# Designing an antibody Fv against a DUF3247 family protein

The starting antibody covered a mixed surface on its target, a DUF3247 family protein: one face of a helix, a neighboring cluster of acidic side chains, and a stretch of strands bearing an exposed methionine. All structures and binding effects described here were computed, not measured.

Target sequence: MPKYAPHVYTEQAQIATLEHWVKLLDGQERVRIELDDGSMIAGTVAVRPTIQTYRDEQEREGSNGQLRIDHLDASQEPQWIWMDRIVAVHPMPLGAPQVMP

Starting Fv: VH: QVQLVQSGAEVKKPGASVKVSCKASGYTFPLYQIHWVRQAPGQGLEWMGYISFLFGRTSYHQNFKDRVTMTRDTSISTAYMELSRLRSDDTAVYYCARAGKTDDPYIRLSIWGQGTTVTVSS VL: DIVMSQSPSSLSASVGDRVTITCKSSQSLLNSDLGLNYLAWYQQKPGKSPKLLIYWASYRASGVPDRFSGSGSGTDFTLTISSLQPEDFATYYCQQWYKGITFGQGTKLEIK

Computed backbone of the complex, before any changes:
Amino acid sequence: MPKYAPHVYTEQAQIATLEHWVKLLDGQERVRIELDDGSMIAGTVAVRPTIQTYRDEQEREGSNGQLRIDHLDASQEPQWIWMDRIVAVHPMPLGAPQVMP
Amino acid sequence: QVQLVQSGAEVKKPGASVKVSCKASGYTFPLYQIHWVRQAPGQGLEWMGYISFLFGRTSYHQNFKDRVTMTRDTSISTAYMELSRLRSDDTAVYYCARAGKTDDPYIRLSIWGQGTTVTVSS
Amino acid sequence: DIVMSQSPSSLSASVGDRVTITCKSSQSLLNSDLGLNYLAWYQQKPGKSPKLLIYWASYRASGVPDRFSGSGSGTDFTLTISSLQPEDFATYYCQQWYKGITFGQGTKLEIK
Repeated sequence: MPKYAPHVYTEQAQIATLEHWVKLLDGQERVRIELDDGSMIAGTVAVRPTIQTYRDEQEREGSNGQLRIDHLDASQEPQWIWMDRIVAVHPMPLGAPQVMP
Repeated sequence: QVQLVQSGAEVKKPGASVKVSCKASGYTFPLYQIHWVRQAPGQGLEWMGYISFLFGRTSYHQNFKDRVTMTRDTSISTAYMELSRLRSDDTAVYYCARAGKTDDPYIRLSIWGQGTTVTVSS
Repeated sequence: DIVMSQSPSSLSASVGDRVTITCKSSQSLLNSDLGLNYLAWYQQKPGKSPKLLIYWASYRASGVPDRFSGSGSGTDFTLTISSLQPEDFATYYCQQWYKGITFGQGTKLEIK
């Protein structure tokens, strides 16, 4: 059974960027991630993401990856995002959550 | 040092379309979004939307989503904004802008094109 | 959209004056997980493109003089110019990117 994604990528620069995110996220516990819609999420990388082969709605084959982000507040459900949405990764040291008064 | 150079001024009639280009120079790999912002004469800045340059994903402000198309050509480092069904109140200077450099993700809209004047008149 | 309201709409001042411009958002711009506010300030001179001054409410962009400072959190933000210079006469805009992007209506700073 093929895996499906909303978008798939075949160009070298696109795949290299996705692979770069994998490297930046590897070994990170806390990150801030800027997304391409102008939003930002913060959380913990529980599972190292991987780049895999998917098909889109038109059955075109290409690469993409999913990233799981656990909220800093553990009471919330994890987020899953497609890595083609990532525009920046800000690594953070392990420590207390940055909560402002 | 990155520069955004936009296409020249346009004069259009109501009902027509305009396509403005924005070429990035001094930056060989476009990791950040290209945003489009317009400014009517004597008015403030109005955000229109963006395109994720490398991946081609778009996000449009609701006021423009039915009339604007943003595209790009990665081979020539150029983004495009096309606005259709022009009205006289679309007369404005149209800017492209980009977030900071790849290694400085904290900077927002730090690099702006010179602007493209679009005049819509009968 | 998050509405950004600037005050005053215009003001006149002399070289050397301390100038304060305020910006109020219709909802909080604070990301409590990050401890950061999604607020930027821009300067625009007539016929020119906007120039980024301040991001994250209080961080100066590269090359921006120390006389420019930003402060505030949540919904209330302030841009301060500590000692006004001749080149500072311009229009100033606040901008949020917490959800989408919106700009304040602008504050025109004129020579006395």

Binder residues are marked HC (heavy chain) or LC (light chain), and unmarked residues belong to the target. Numbering runs sequentially along each chain and follows no antibody scheme. Each step was compared with the incumbent, the best design up to that point.

## CDR-H2 at the helix and acidic cluster

The first step, HC F55L, replaced a phenylalanine that lay against Y9, D84 and the helix residues Q14, T17 and L18. The predicted binding call was a large loss, and the starting design stayed. The variant could not be placed on the target with confidence, so its contacts are unknown. Leucine is also hydrophobic, which suggests that the breadth and flat shape of the ring mattered.

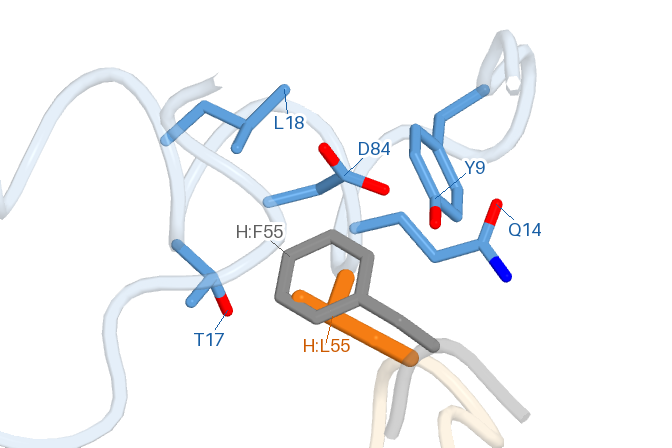
HC F55L near Y9, Q14, T17, L18 and D84, with the old side chain gray, the new one orange and target residues blue. Throughout, dashed lines are the polar contacts of just the one model drawn; the text goes by what most predictions agree on, which may be fewer bonds.

HC R57P replaced an arginine that formed salt bridges with D36 and D84, close to the like charge of R85. Computationally, the variant bound less favorably than the incumbent and was dropped. Proline touched H7, the binder shifted, and HC Y106 lost its hydrogen bond to R32 and its packing on H90. The missing charge pairing probably hurt, and proline may also have constrained the backbone.

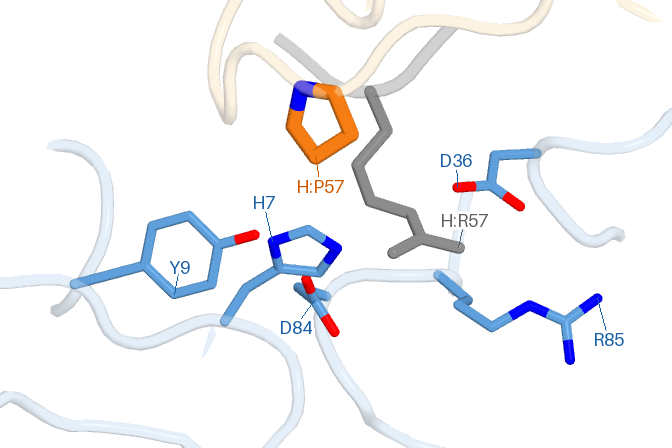
HC R57P with H7, Y9, D36, D84 and R85.

## CDR-H3 over the strands

HC Y106Q replaced a tyrosine that hydrogen-bonded to R32 and rested against R32 and H90. Predicted affinity hardly moved, and the incumbent stood. Glutamine only grazed R32, E34 and M40, while LC Y59 gained contact with P101. The ring's contacts were apparently dispensable or offset elsewhere.

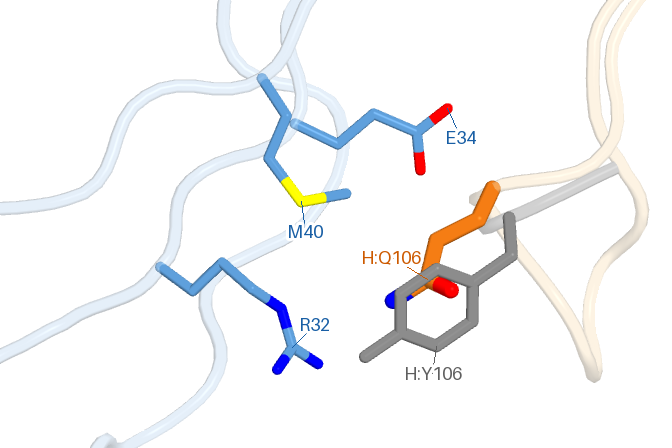
HC Y106Q with R32, E34 and M40, the old binder overlaid on the new pose.

HC Y106G removed that same side chain from R32 and H90 altogether. The modelled interaction was reinforced, and this variant became the incumbent. The binder shifted and the glycine backbone hydrogen-bonded to E34. HC R57 now met R85 and HC I107 met G38, although HC Q33 lost its packing on D36. Since glutamine had brought no gain, the benefit probably came from glycine's small size and flexibility, which could let the main chain approach the strand.

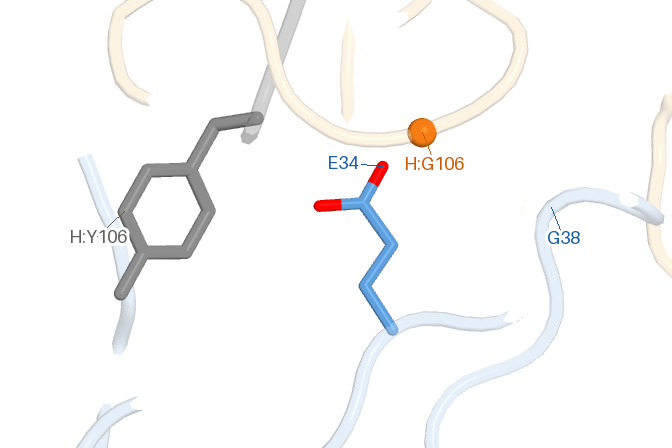
HC Y106G with E34 and G38, the old binder overlaid on the new pose.

HC D104L changed an aspartate that had no lasting contact with the target. Its computed effect on binding was favorable, and it was carried forward. Leucine made no lasting contact either, but neighboring HC P105 settled against M40. The replacement may have adjusted the loop's shape or removed an unhelpful negative charge near an acidic surface.

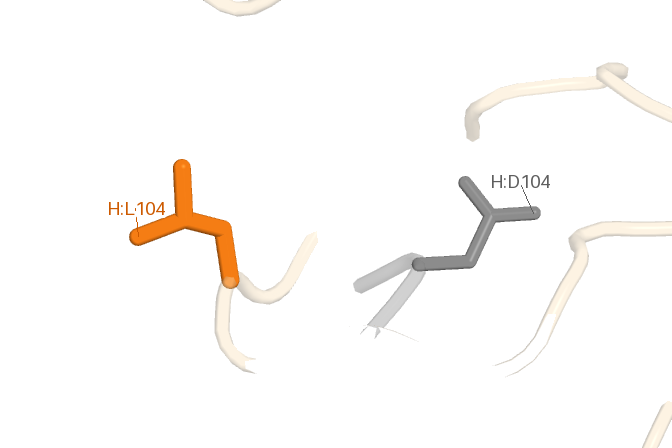
HC D104L, the old binder overlaid on the new pose, with no target residue near enough to draw.

## The acidic loop and the light-chain edge

HC Q33V, in CDR-H1, replaced a glutamine that was touching D36 again in the incumbent's model. The variant was predicted to be affinity-enhancing and became the incumbent. Valine also lay against D36, and elsewhere LC D33 gained a hydrogen bond to H71. A compact, branched side chain may provide this packing with less loss of freedom than flexible glutamine.

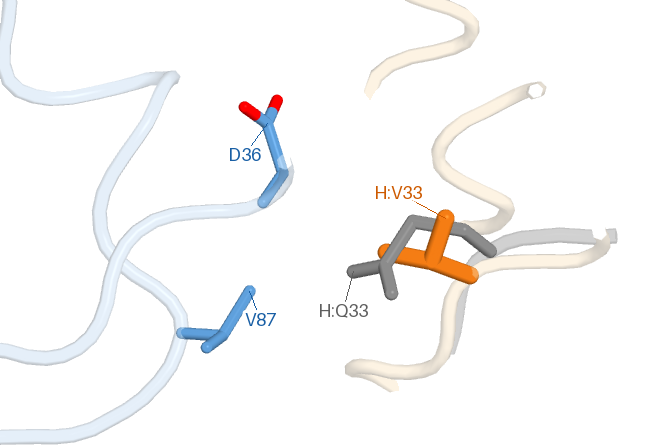
HC Q33V with D36 and V87.

HC Y50E, in CDR-H2, replaced a tyrosine that hydrogen-bonded to D36 and covered D36 and D37. The predicted call was a large loss, and the replacement was discarded. Glutamate found no stable contact, and HC R57 lost its packing on D84. Hydrogen bonds from LC N31 to the M40 backbone and from LC W97 to the G38 backbone also disappeared. Repulsion from the target's aspartates probably compounded the loss of the ring.

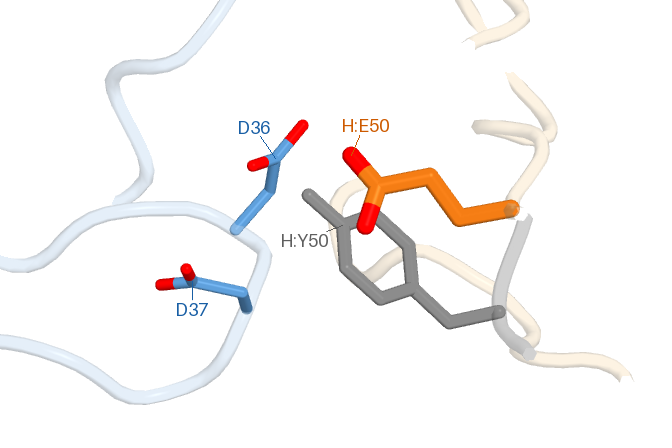
HC Y50E with D36 and D37.

LC Y59L, in CDR-L2, changed a tyrosine that only brushed M100. Computationally, the variant bound comparably to the incumbent and was not kept. Leucine had no persistent partner, and the contacts of LC D33 with H71 and LC Y38 with S39 lapsed. This edge seemed to contribute little.

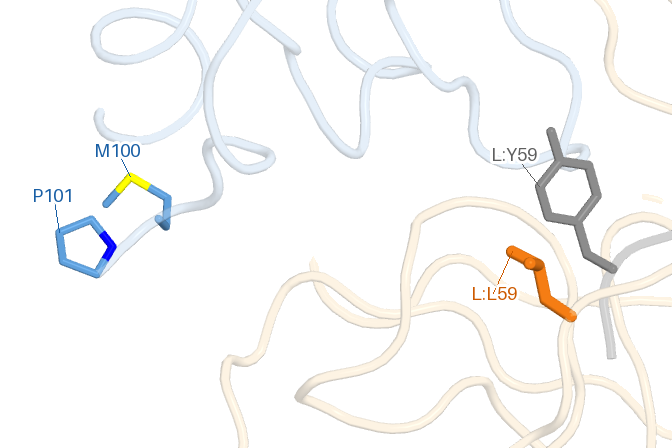
LC Y59L with M100 and P101.

HC Y50N/I107Y changed both the tyrosine on D36 and D37 and a CDR-H3 isoleucine that had no stable contact at this stage. Under the pair, predicted affinity moved downward, and neither was retained. Asparagine hydrogen-bonded to the D36 backbone but lacked the ring's packing. The new tyrosine bonded to the L35 backbone and lay against L35, D37, G38 and V87, while HC R57 gained a hydrogen bond to H7. Losing HC Y50 may have outweighed these additions, but neither replacement was tested alone.

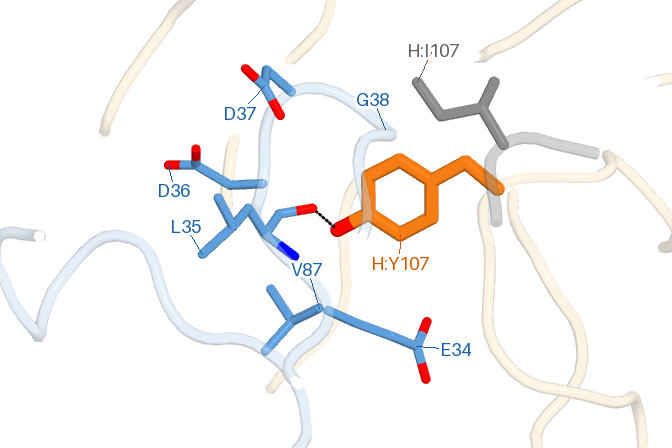
HC I107Y with E34, L35, D36, D37, G38 and V87.

## The helix face and the exposed methionine

HC L54Y replaced a CDR-H2 leucine that fitted against A13, Q14 and T17, with its backbone hydrogen-bonded to Q14. The modelled interaction was severely undermined, so leucine stayed. Tyrosine preserved the backbone bond but lost the packing. Its long, rigid ring probably could not follow the helix surface as leucine did.

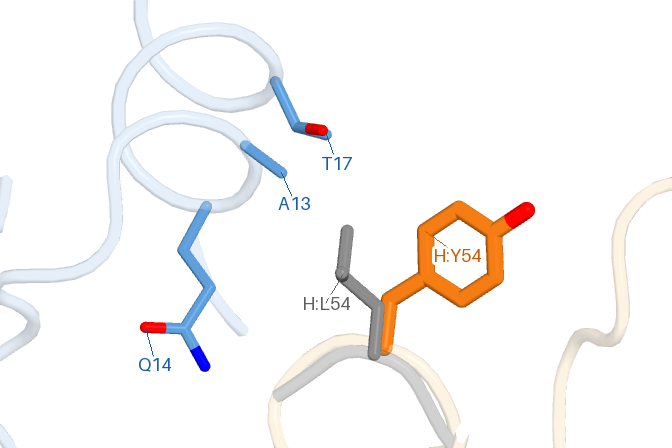
HC L54Y with A13, Q14 and T17.

HC P105D replaced the CDR-H3 proline resting on M40. Its computed effect was neutral, and the incumbent remained. Aspartate made no sustained contact, which suggests that the proline's packing was not essential. That is also a reason for caution in crediting the earlier HC D104L gain to this contact.

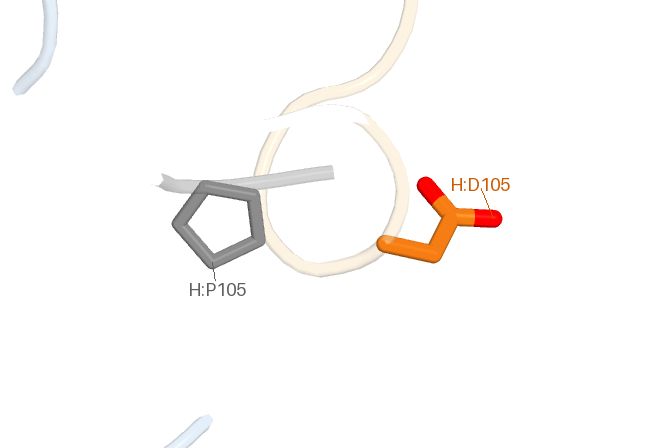
HC P105D, the old binder overlaid on the new pose, with no target residue near enough to draw.

## CDR-L2 and CDR-L1

LC Y59H changed the tyrosine at the fringe of M100. The variant was predicted to be affinity-preserving and was not adopted. Histidine skimmed M100 much as tyrosine had. Together with the leucine result, this suggested a position with little side-chain preference.

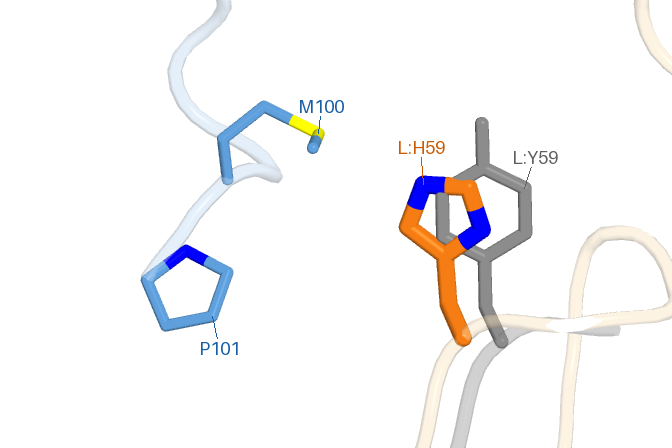
LC Y59H with M100 and P101.

LC S32Y enlarged a CDR-L1 serine that just reached Q76. The predicted call was essentially no change, and serine was retained. Tyrosine found no lasting partner, and the bond from LC D33 to H71 was lost. The added bulk apparently had nothing to settle against.

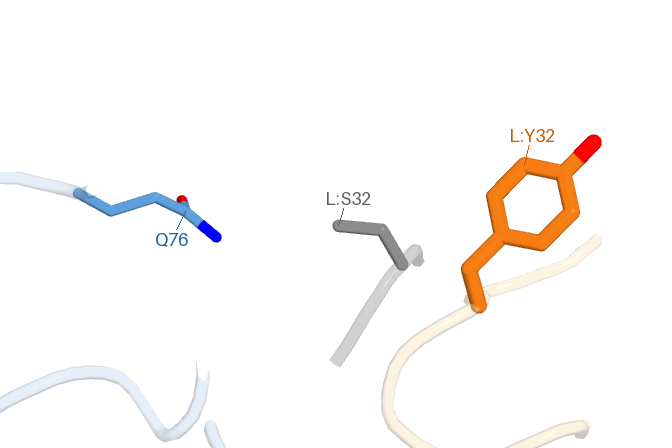
LC S32Y with Q76.

LC D33S replaced the aspartate that hydrogen-bonded to H71. Computationally, the variant bound about as well as the incumbent, which stayed. Serine made no stable contact, LC N31 lost its bond to the M40 backbone, and LC Y38 left S39. Hydrogen bonds at a rim often add little because water can substitute for them, which may have been the case here.

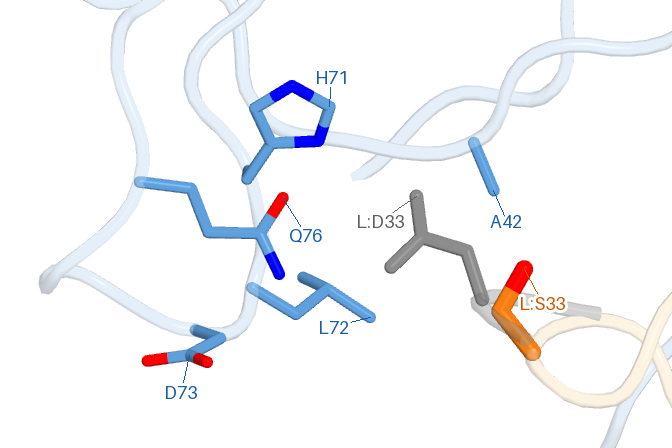
LC D33S with A42, H71, L72, D73 and Q76.

## Heavy-chain loops around the aspartates and helix

HC S52N/D103E changed a CDR-H2 serine that grazed D36 and a CDR-H3 aspartate with no regular target contact. Predicted affinity moved upward, and both replacements entered the incumbent. Asparagine packed against D36 and hydrogen-bonded to it and to the D84 backbone, while glutamate remained unengaged. The contacts of HC L31 with T17 and LC Y38 with S39 were lost. An amide bridging D36 and D84 is a plausible explanation, but the gain cannot be assigned to either replacement alone.

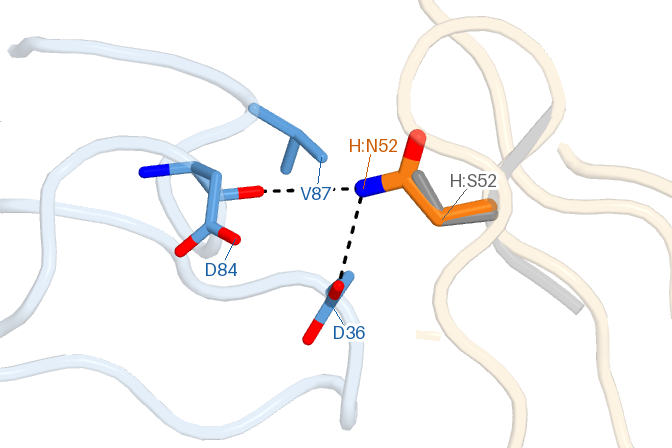
HC S52N with D36, D84 and V87.

HC L54Q put a polar side chain in place of the leucine on A13, Q14 and T17. The modelled interaction was weakened, and the replacement was rejected. Glutamine kept the backbone bond to Q14 and added hydrogen bonds to T17 and the A13 backbone, while HC L31 moved from V87 to T17. As with tyrosine, leucine's packing was gone, and the new bonds probably could not repay that loss and the cost of stripping water from an amide.

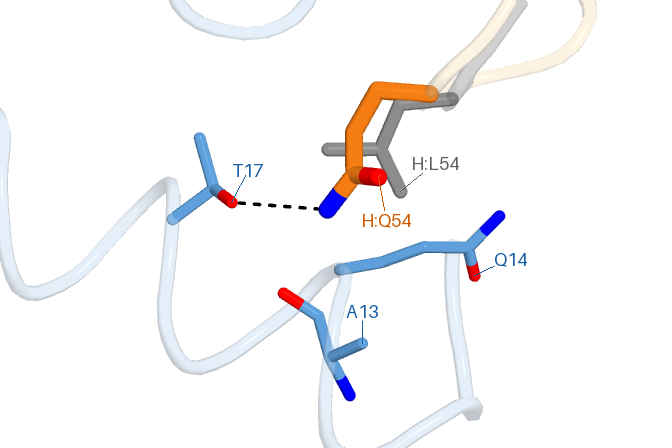
HC L54Q with A13, Q14 and T17.

## The whole interface

The best design carried HC Q33V/S52N/D103E/D104L/Y106G with an unchanged light chain. It was predicted to bind far better than the start, and its interface was modelled with confidence.

Final Fv: VH: QVQLVQSGAEVKKPGASVKVSCKASGYTFPLYVIHWVRQAPGQGLEWMGYINFLFGRTSYHQNFKDRVTMTRDTSISTAYMELSRLRSDDTAVYYCARAGKTELPGIRLSIWGQGTTVTVSS VL: DIVMSQSPSSLSASVGDRVTITCKSSQSLLNSDLGLNYLAWYQQKPGKSPKLLIYWASYRASGVPDRFSGSGSGTDFTLTISSLQPEDFATYYCQQWYKGITFGQGTKLEIK

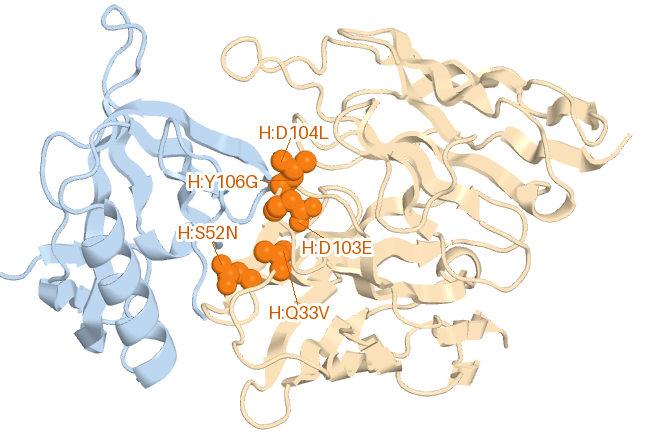
The final complex, with the target pale blue, the binder pale orange and side chains that differ from the start as orange spheres.

The predictions favored an interface carried by CDR-H2. The helix called for closely fitted hydrophobic side chains, a leucine at HC 54 and an aromatic ring at HC 55. The acidic cluster suited tyrosine at HC 50, positively charged arginine at HC 57 and compact valine at HC 33. Asparagine at HC 52 fitted there too, although it was tested only alongside HC D103E. In CDR-H3, glycine at HC 106 and leucine in place of aspartate at HC 104 were preferred, while the changes tried at HC 105 and LC 32, 33 and 59 made little difference.

The predictions argued against placing a negative charge opposite D36 and D37, putting proline at HC 57, shrinking HC F55, or trading the snug packing of HC L54 for extra bulk or hydrogen bonds.